A single phenylalanine sits among the alanines, glycines and acidic side chains of a mostly helical site on our target, a putative bacterial pterin-4-alpha-carbinolamine dehydratase. The binder is an antibody Fv.

Target sequence: MAKLTDEELEVFLTNTEGWASQGDAIVKDFPFPGFRAAIAFVNRVADRAEEARHHPDIEIRYNHVRISLSTHDAGGVTEKDVAGAAGIDEAADSEAGAAGPDGG

Starting design: VH: QVQLVQSGAEVKKPGSSVKVSCKASGGTLSNLRFHWVRQAPGQGLEWMGGIDPESGTTDYNQRFKGRVTITADESTSTAYMELSSLRSEDTAVYYCAREQYGGWGLYYIKYWGQGTLVTVSS VL: DIVMTQTPLSLSVTPGQPASISCRSSQSFPSRKVYGNRHWYLQKPGQSPQLLIYFIFLRASGVPDRFSGSGSGTDFTLKISRVEAEDVGVYYCMQNVDSPVTFGQGTKLEIK

The predicted pose of the binder on its target:
């Protein structure tokens, strides 16, 4: 699995909202109305990640969840991480009342 | 590598039916949909419908509803498309196609059969 | 149905020159659905369609890096930085956000 080129990564970032490059990863923050909503989102992400056999780093701070995606074997962002970003955005959208990302 | 091999060309009379087969080989084939897409001479691509071979669930373009039946036999990795009440405007190349899983619930059509010419004439 | 409108419908290009093909969908999609459900196909003369670009910008295996995709909202674009003789054929954009799956009308690329 090859890393995205710098051009491909830039196109991805331009075509999404809230995802940003950070080191060898793409990251996005997801706010929620409360802790239970954040955990429900994390569980939906976990289900999708298990099916995809590709797992993000997940940081939970009360009602905020930060998702970080990278492909360790490639040393950076690959198509798996792009698909992951799309799937995680969809998981966030499926919850009624979920707040959008900053700058949304 | 997934390969799709379709049944051979057919010449049919108006009012009859045609059934085209598409056998898939290589790769993991369960729960990835087969799609049928046709192309009339000199025209673009037109999606007819698809089937999830594992569940048997079908999705049809309303334009063909009532005339097209898509089926699959998971044990032989084969999909079928039957088009009934044929008319001259059904003369086309009929393609089967197969999805690739892109991860995270995303799919895209990646593999195409060689096409089957169906000619409807008196 | 979501209508995919390609422009231009025909291109005649001198080898080595760039080419650009636009595709517009009849509906807006949430941004998260735009890049995951939009694709480009090439049908070379006498051949079946082949996947060229998936998820708006990702190149299929074996596709040269002179092909690139981009887009946002309802508009997305395929670019060829330097057209070569083997690029001749008909290019189709496609969406699989909603059923039915729909293709653009096609853009015929010829060498001048």
């Amino acid at each position: 699995m090859a890393k995205l080129t710098d051009e491909e990564l830039e196109v991805f970032l331009t075509n999404t909202e809230g995802w940003a490059s950070q080191g060898d990863a793409i990251v996005k923050d997801f706010p929620f109305p409360g802790f239970r909503a954040a955990i429900a989102f994390v569980n939906r992400v976990a289900d999708r990640a298990e099916e995809a056999r590709h797992h993000p780093d997940i940081e939970i701070r009360y009602n905020h969840v930060r998702i970080s995606l990278s492909t360790h074997d490639a040393g950076g962002v690959t198509e798996k991480d792009v698909a992951g970003a799309a799937g995680i955005d969809e998981a966030a959208d499926s919850e009624a009342g979920a707040a959008g990302p900053d700058g949304g | 590598q997934v390969q799709l091999v379709q049944s051979g060309a057919e010449v049919k009379k108006p009012g009859s039916s045609v059934k085209v087969s598409c056998k898939a080989s290589g790769g993991t084939l369960s729960n990835l949909r087969f799609h049928w897409v046709r192309q009339a001479p000199g025209q673009g691509l037109e999606w007819m419908g698809g089937i999830d071979p594992e569940s048997g669930t079908t999705d049809y373009n309303q334009r063909f509803k009532g005339r097209v039946t898509i089926t699959a036999d998971e044990s032989t990795s084969t999909a079928y498309m039957e088009l009934s009440s044929l008319r001259s405007e059904d003369t086309a190349v009929y393609y089967c196609a197969r999805e690739q899983y892109g991860g995270w619930g995303l799919y895209y059509i990646k593999y195409w059969g060689q096409g089957t010419l169906v000619t409807v004439s008196s | 149905d979501i209508v995919m409108t390609q422009t231009p419908l025909s291109l005649s290009v001198t080898p080595g020159q760039p080419a650009s093909i636009s595709c517009r969908s009849s509906q807006s999609f949430p941004s998260r659905k735009v890049y995951g459900n939009r694709h480009w196909y090439l049908q070379k003369p006498g051949q079946s369609p082949q996947l060229l670009i998936y998820f708006i910008f990702l190149r299929a295996s074996g596709v040269p890096d002179r092909f690139s995709g981009s887009g946002s909202g309802t508009d997305f674009t395929l670019k060829i930085s330097r057209v070569e003789a083997e690029d001749v054929g008909v290019y189709y954009c496609m969406q699989n956000v909603d059923s039915p799956v729909t293709f653009g009308q096609g853009t015929k690329l010829e060498i001048k």

Binder residues are marked HC (heavy chain) or LC (light chain) and numbered sequentially along each chain; unmarked residues belong to the target. Each design edits the best one so far, called the parent. All structures and outcomes are computed predictions, unconfirmed by experiment.

## Design 1: HC Y101D and LC F57Y

Once HC Y101D and LC F57Y are in place, the Fv is predicted to bind far more loosely. In the parent, HC Y101 of CDR-H3 grazes E51, while LC F57 of CDR-L2 lies against E8, V11, F12 and V82. The variant has no reliable pose. Aspartate might repel E51, or the added hydroxyl might crowd a largely nonpolar patch. The parent stays.

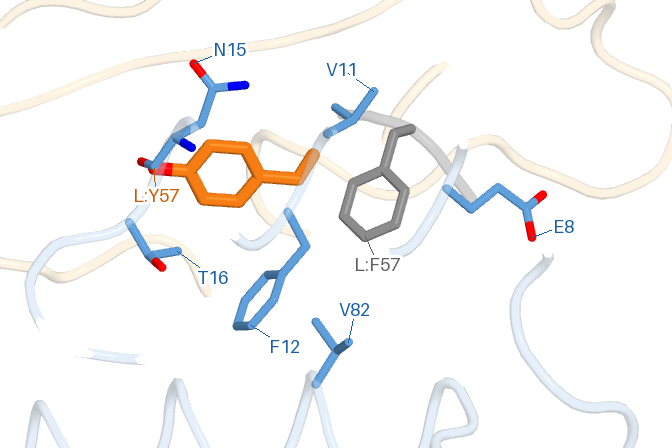
LC F57Y near E8, V11, F12 and V82, with the old side chain gray, the new one orange and target residues blue. Dashes in these pictures mark polar contacts in a single prediction; a bond that most other predictions lack is treated as absent in the text.

## Design 2: HC L106I and LC F57A

HC L106I with LC F57A makes predicted binding stronger. HC I106 meets A83 as leucine does, while LC A57 retains only V11. LC I56 now reaches V11 and N15, and LC S31 reaches N15, although LC Y35 loses A86. Removing the ring may let its neighbors settle closer, but neither edit is tested alone. This design becomes the parent.

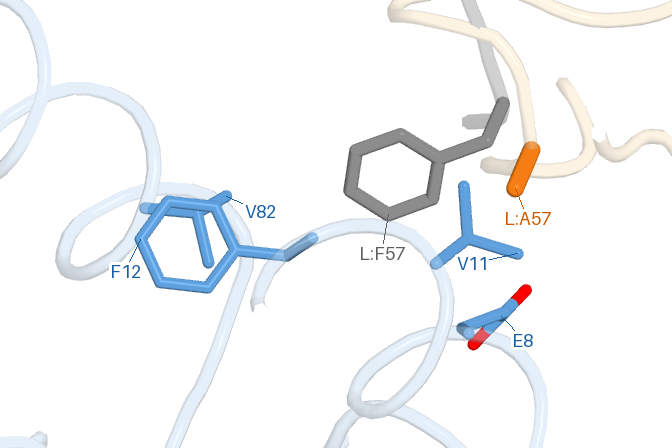
LC F57A beside E8, V11, F12 and V82.

## Design 3: LC R32S

The LC R32S variant is predicted to bind about the same. Serine at this CDR-L1 position still touches D89 but gives up arginine's salt bridge to D93. That ion pair apparently adds little, perhaps because water competes for both charges. The parent is kept.

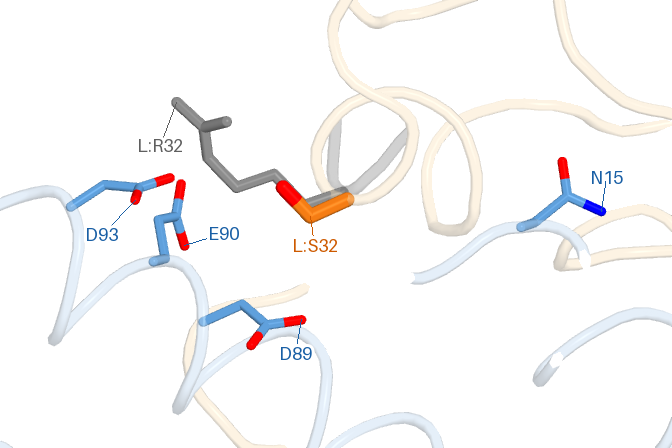
LC R32S near D89, E90 and D93.

## Design 4: HC W104S and HC I106G

With HC W104S and HC I106G, the Fv is expected to hold the target far less firmly. The parent's tryptophan fills a hollow lined by R48, A49, A52, H54, P56, A83, G84, G87 and I88, and HC I106 adjoins A83. No dependable pose emerges, plausibly because the edits strip so much nonpolar surface from CDR-H3. Both are discarded.

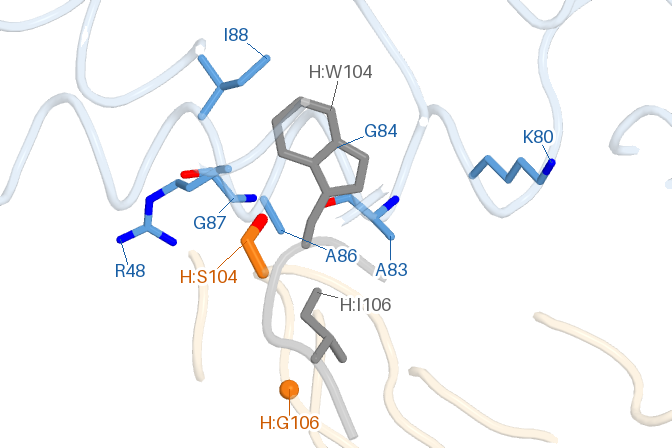
HC W104S and HC I106G laid onto the parent's pose, near R48, A83, G84 and G87.

## Design 5: LC Y35F

As for LC Y35F, the modelled Fv ends up binding about as well as before. The ring stays against F12 and V82 but leaves N15, while hydrogen bonds form between LC S31 and the N15 backbone, and between the LC R59 backbone and E8. The hydroxyl seems dispensable here. The parent keeps its tyrosine.

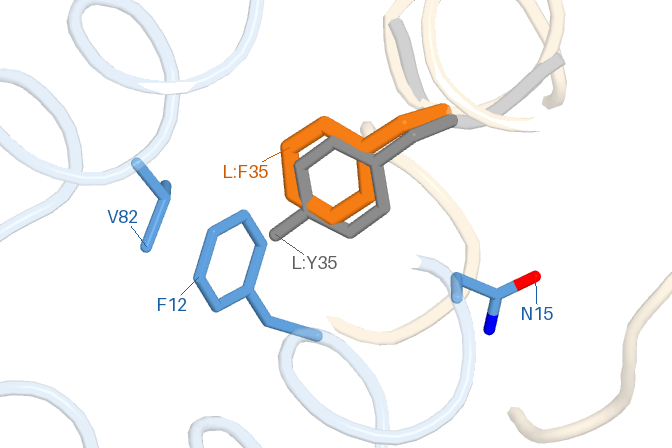
LC Y35F beside F12, N15 and V82.

## Design 6: HC I106Y and LC I56L

Once HC I106Y and LC I56L are introduced, the Fv is predicted to bind more tightly. Tyrosine extends the contact at A83 to A86, whereas LC L56 keeps N15 and releases V11. HC Y108 gains a hydrogen bond to E79 and LC R32 reaches A86, though LC S31 eases away from N15. A ring covering the small alanines may help, but the edits' effects cannot be separated. Both carry forward.

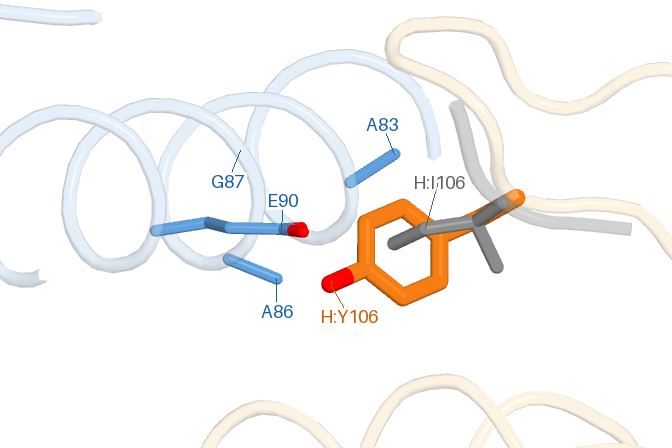
HC I106Y near A83, A86, G87 and E90.

## Design 7: LC V34S

LC V34S makes predicted binding weaker. Neither side chain steadily touches the target, so direct contacts do not explain this. Valine may support the shape of CDR-L1. Among the shifts elsewhere, HC Y101 loses its hydrogen bond to E51 and HC W104 gains one to H54. The parent stands.

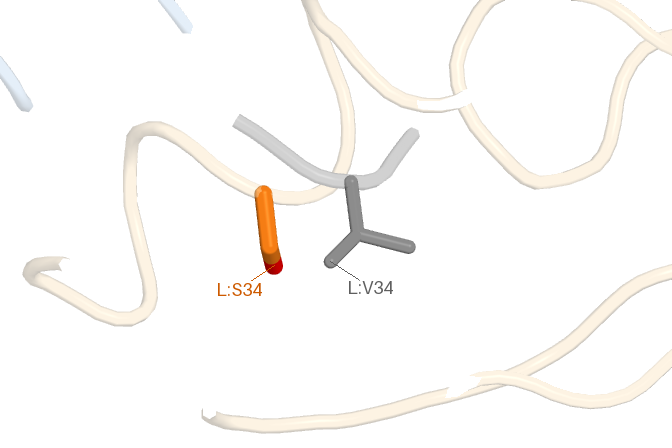
LC V34S, with no target residue close enough to draw.

## Design 8: LC S31Q and LC Y54E

The variant carrying LC S31Q and LC Y54E is predicted to bind far worse. Glutamine hydrogen-bonds to N15, which serine only brushes. At framework position LC 54, however, a tyrosine hydrogen-bonded to E79 gives way to a nearby negative charge. HC Y108 also loses its packing against E79, and HC Y106 leaves A83. Repulsion is a likely contributor, and neither edit is kept.

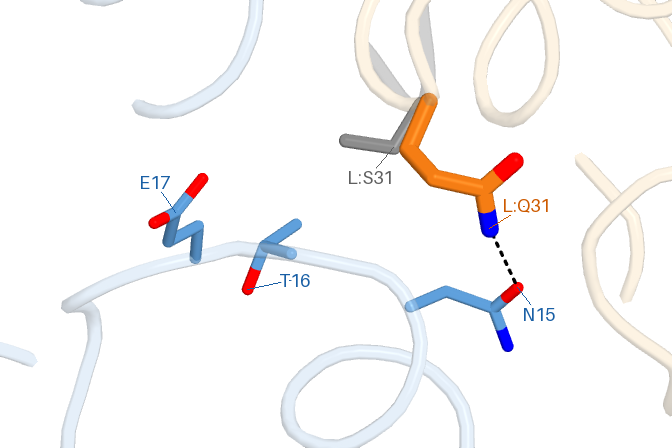
LC S31Q beside N15, T16 and E17.

## Design 9: LC F55Y and LC L58D

With LC F55Y and LC L58D, the expected hold on the target is far less firm. In the parent, LC F55 rests against E79 and V82, and LC L58 against L4 and E79. The variant cannot be placed with confidence. Aspartate may sacrifice nonpolar contact and repel E79, though the new hydroxyl could also interfere. The parent remains.

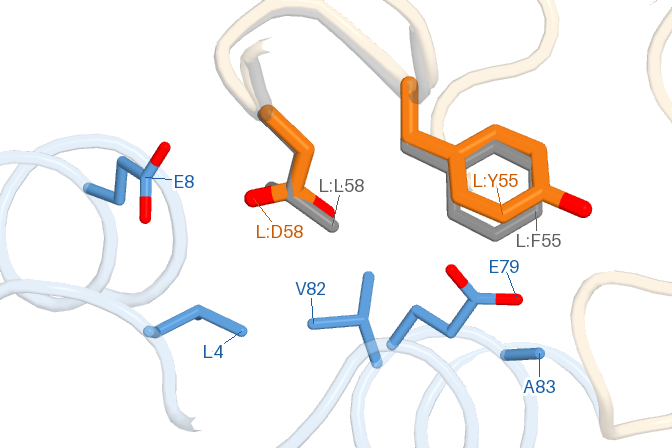
LC L58D and LC F55Y laid onto the parent's pose, near L4, E79 and V82.

## Design 10: HC G102A

As for HC G102A, the Fv ends up with better predicted binding. Glycine only skims E79, K80 and A83, whereas alanine settles against E79. The HC W104 backbone gains a hydrogen bond to R48, and HC Y106 gains one to E90, although HC W104 leaves H54. The methyl group probably adds packing and may also restrain the loop. This design becomes the parent.

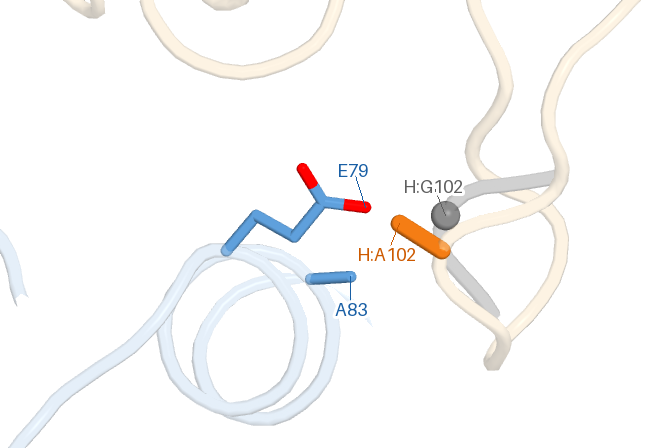
HC G102A beside E79 and A83.

## Design 11: HC G105S and LC F55L

Once HC G105S and LC F55L are made, the modelled Fv binds more loosely. Glycine lightly touches R48 and E51, but serine finds no steady partner. Leucine keeps V82 without matching phenylalanine's reach to E79. HC A102 also loses E79, and HC Y101 loses E51. Altered loop geometry or the missing ring could be responsible. Both edits are dropped.

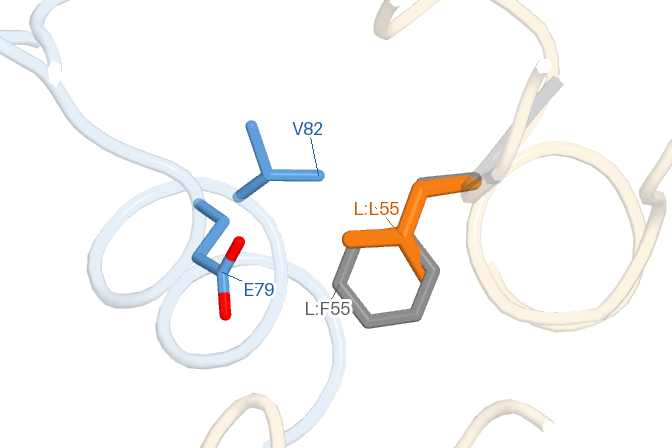
LC F55L beside E79 and V82.

## Design 12: LC R32S

LC R32S makes predicted binding essentially no different. In this parent, arginine lies along A86, D89 and E90 and pairs with D93, while serine retains only A86. As in design 3, the salt bridge appears to be worth little. The parent is unchanged.

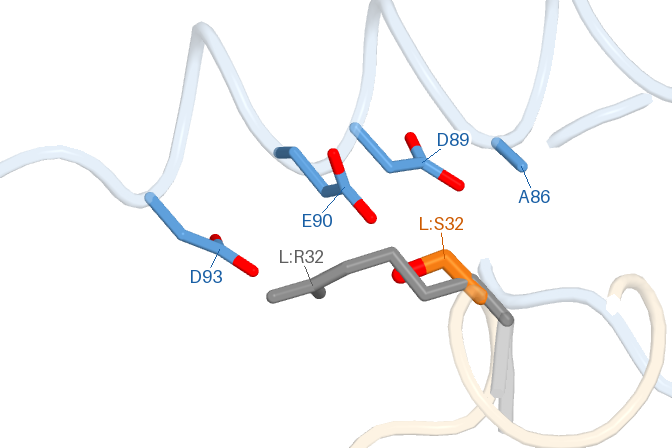
LC R32S near A86, D89, E90 and D93.

## Design 13: HC Y106W and LC L58W

The variant with HC Y106W and LC L58W is predicted to bind far worse. HC W106 adds V82 but lacks tyrosine's hydrogen bond to E90. LC W58 keeps L4 and E79 and spreads onto E8, V11 and V82. Meanwhile, HC Y101 loses E51 and HC W104 loses its backbone bond to R48. The larger rings may gain their contacts by displacing CDR-H3. The parent stays.

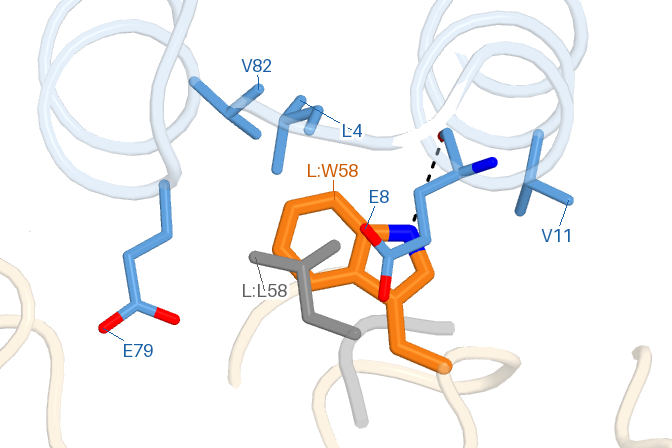
LC L58W among L4, E8, V11, E79 and V82.

## Design 14: HC W104S and LC R32V

With HC W104S and LC R32V, the Fv is expected to hold the target less firmly. HC S104 makes a backbone hydrogen bond to E51 but vacates the hollow, and LC V32 retains only A86. Because LC 32 tolerates serine, the missing tryptophan is the likelier cause, though valine is untested alone. Neither edit carries forward.

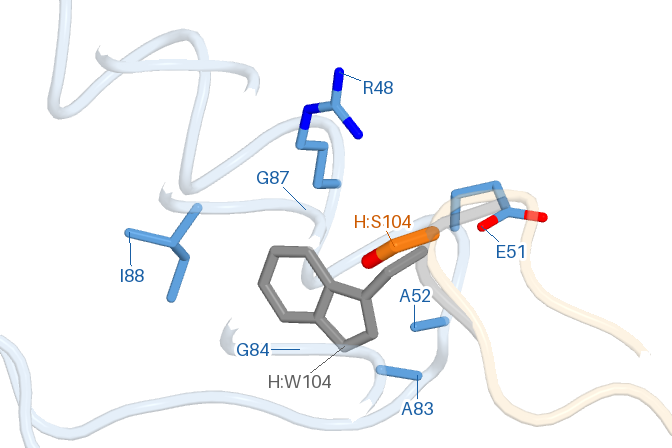
HC W104S near R48, E51, A52, G84 and G87.

## Design 15: HC Y106E and LC R59I

As for HC Y106E and LC R59I, the modelled Fv ends up binding worse. Glutamate still covers A83 and A86 but replaces a hydrogen bond to E90 with a like charge. LC I59 keeps the backbone bond to E8 but forfeits arginine's salt bridge to E7. Both edits plausibly worsen the match to this acidic surface, and the parent is retained.

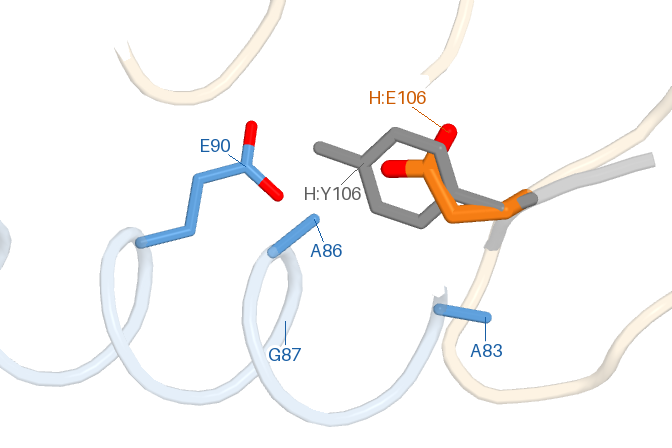
HC Y106E near A83, A86, G87 and E90.

## What the target asks of a binder

The best overall is design 10, predicted to bind far better than the start. It carries HC G102A, HC L106Y, LC I56L and LC F57A.

Final sequence: VH: QVQLVQSGAEVKKPGSSVKVSCKASGGTLSNLRFHWVRQAPGQGLEWMGGIDPESGTTDYNQRFKGRVTITADESTSTAYMELSSLRSEDTAVYYCAREQYAGWGYYYIKYWGQGTLVTVSS VL: DIVMTQTPLSLSVTPGQPASISCRSSQSFPSRKVYGNRHWYLQKPGQSPQLLIYFLALRASGVPDRFSGSGSGTDFTLKISRVEAEDVGVYYCMQNVDSPVTFGQGTKLEIK

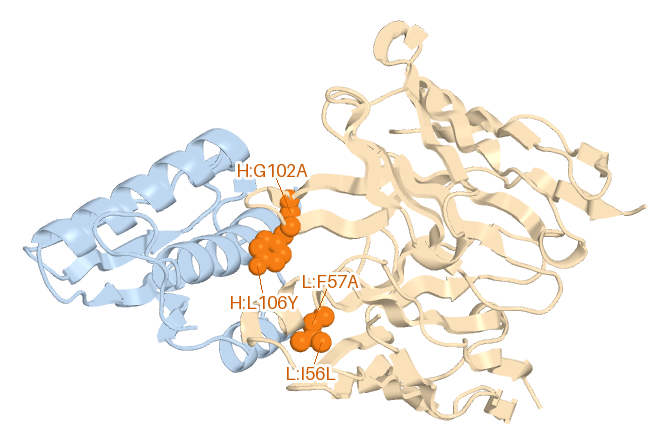
The final complex, with the target pale blue, the binder pale orange and side chains that differ from the start as orange spheres.

The predictions favor tryptophan at HC 104, where the target's glycines and alanines leave room for a large ring. Around it, they favor alanine at HC 102 against E79, and tyrosines at HC 101 and HC 106 that hydrogen-bond to E51 and E90. Of the retained edits, only HC G102A shows its benefit in isolation.

E79 is best met by uncharged partners: HC Y108 and LC Y54 for hydrogen bonds, LC F55 and LC L58 for packing. The preferred light chain also has a small residue at LC 57 facing V11, leucine at LC 56 against N15, an aromatic ring at LC 35 against F12 and V82, and valine at LC 34. The LC Y35 hydroxyl and the LC R32 salt bridge appear optional.

Although the evidence comes from paired edits, the predictions argue against acidic side chains near E51, E79 or E90, against emptying the hollow around HC W104, and against enlarging both HC 106 and LC 58 to tryptophan.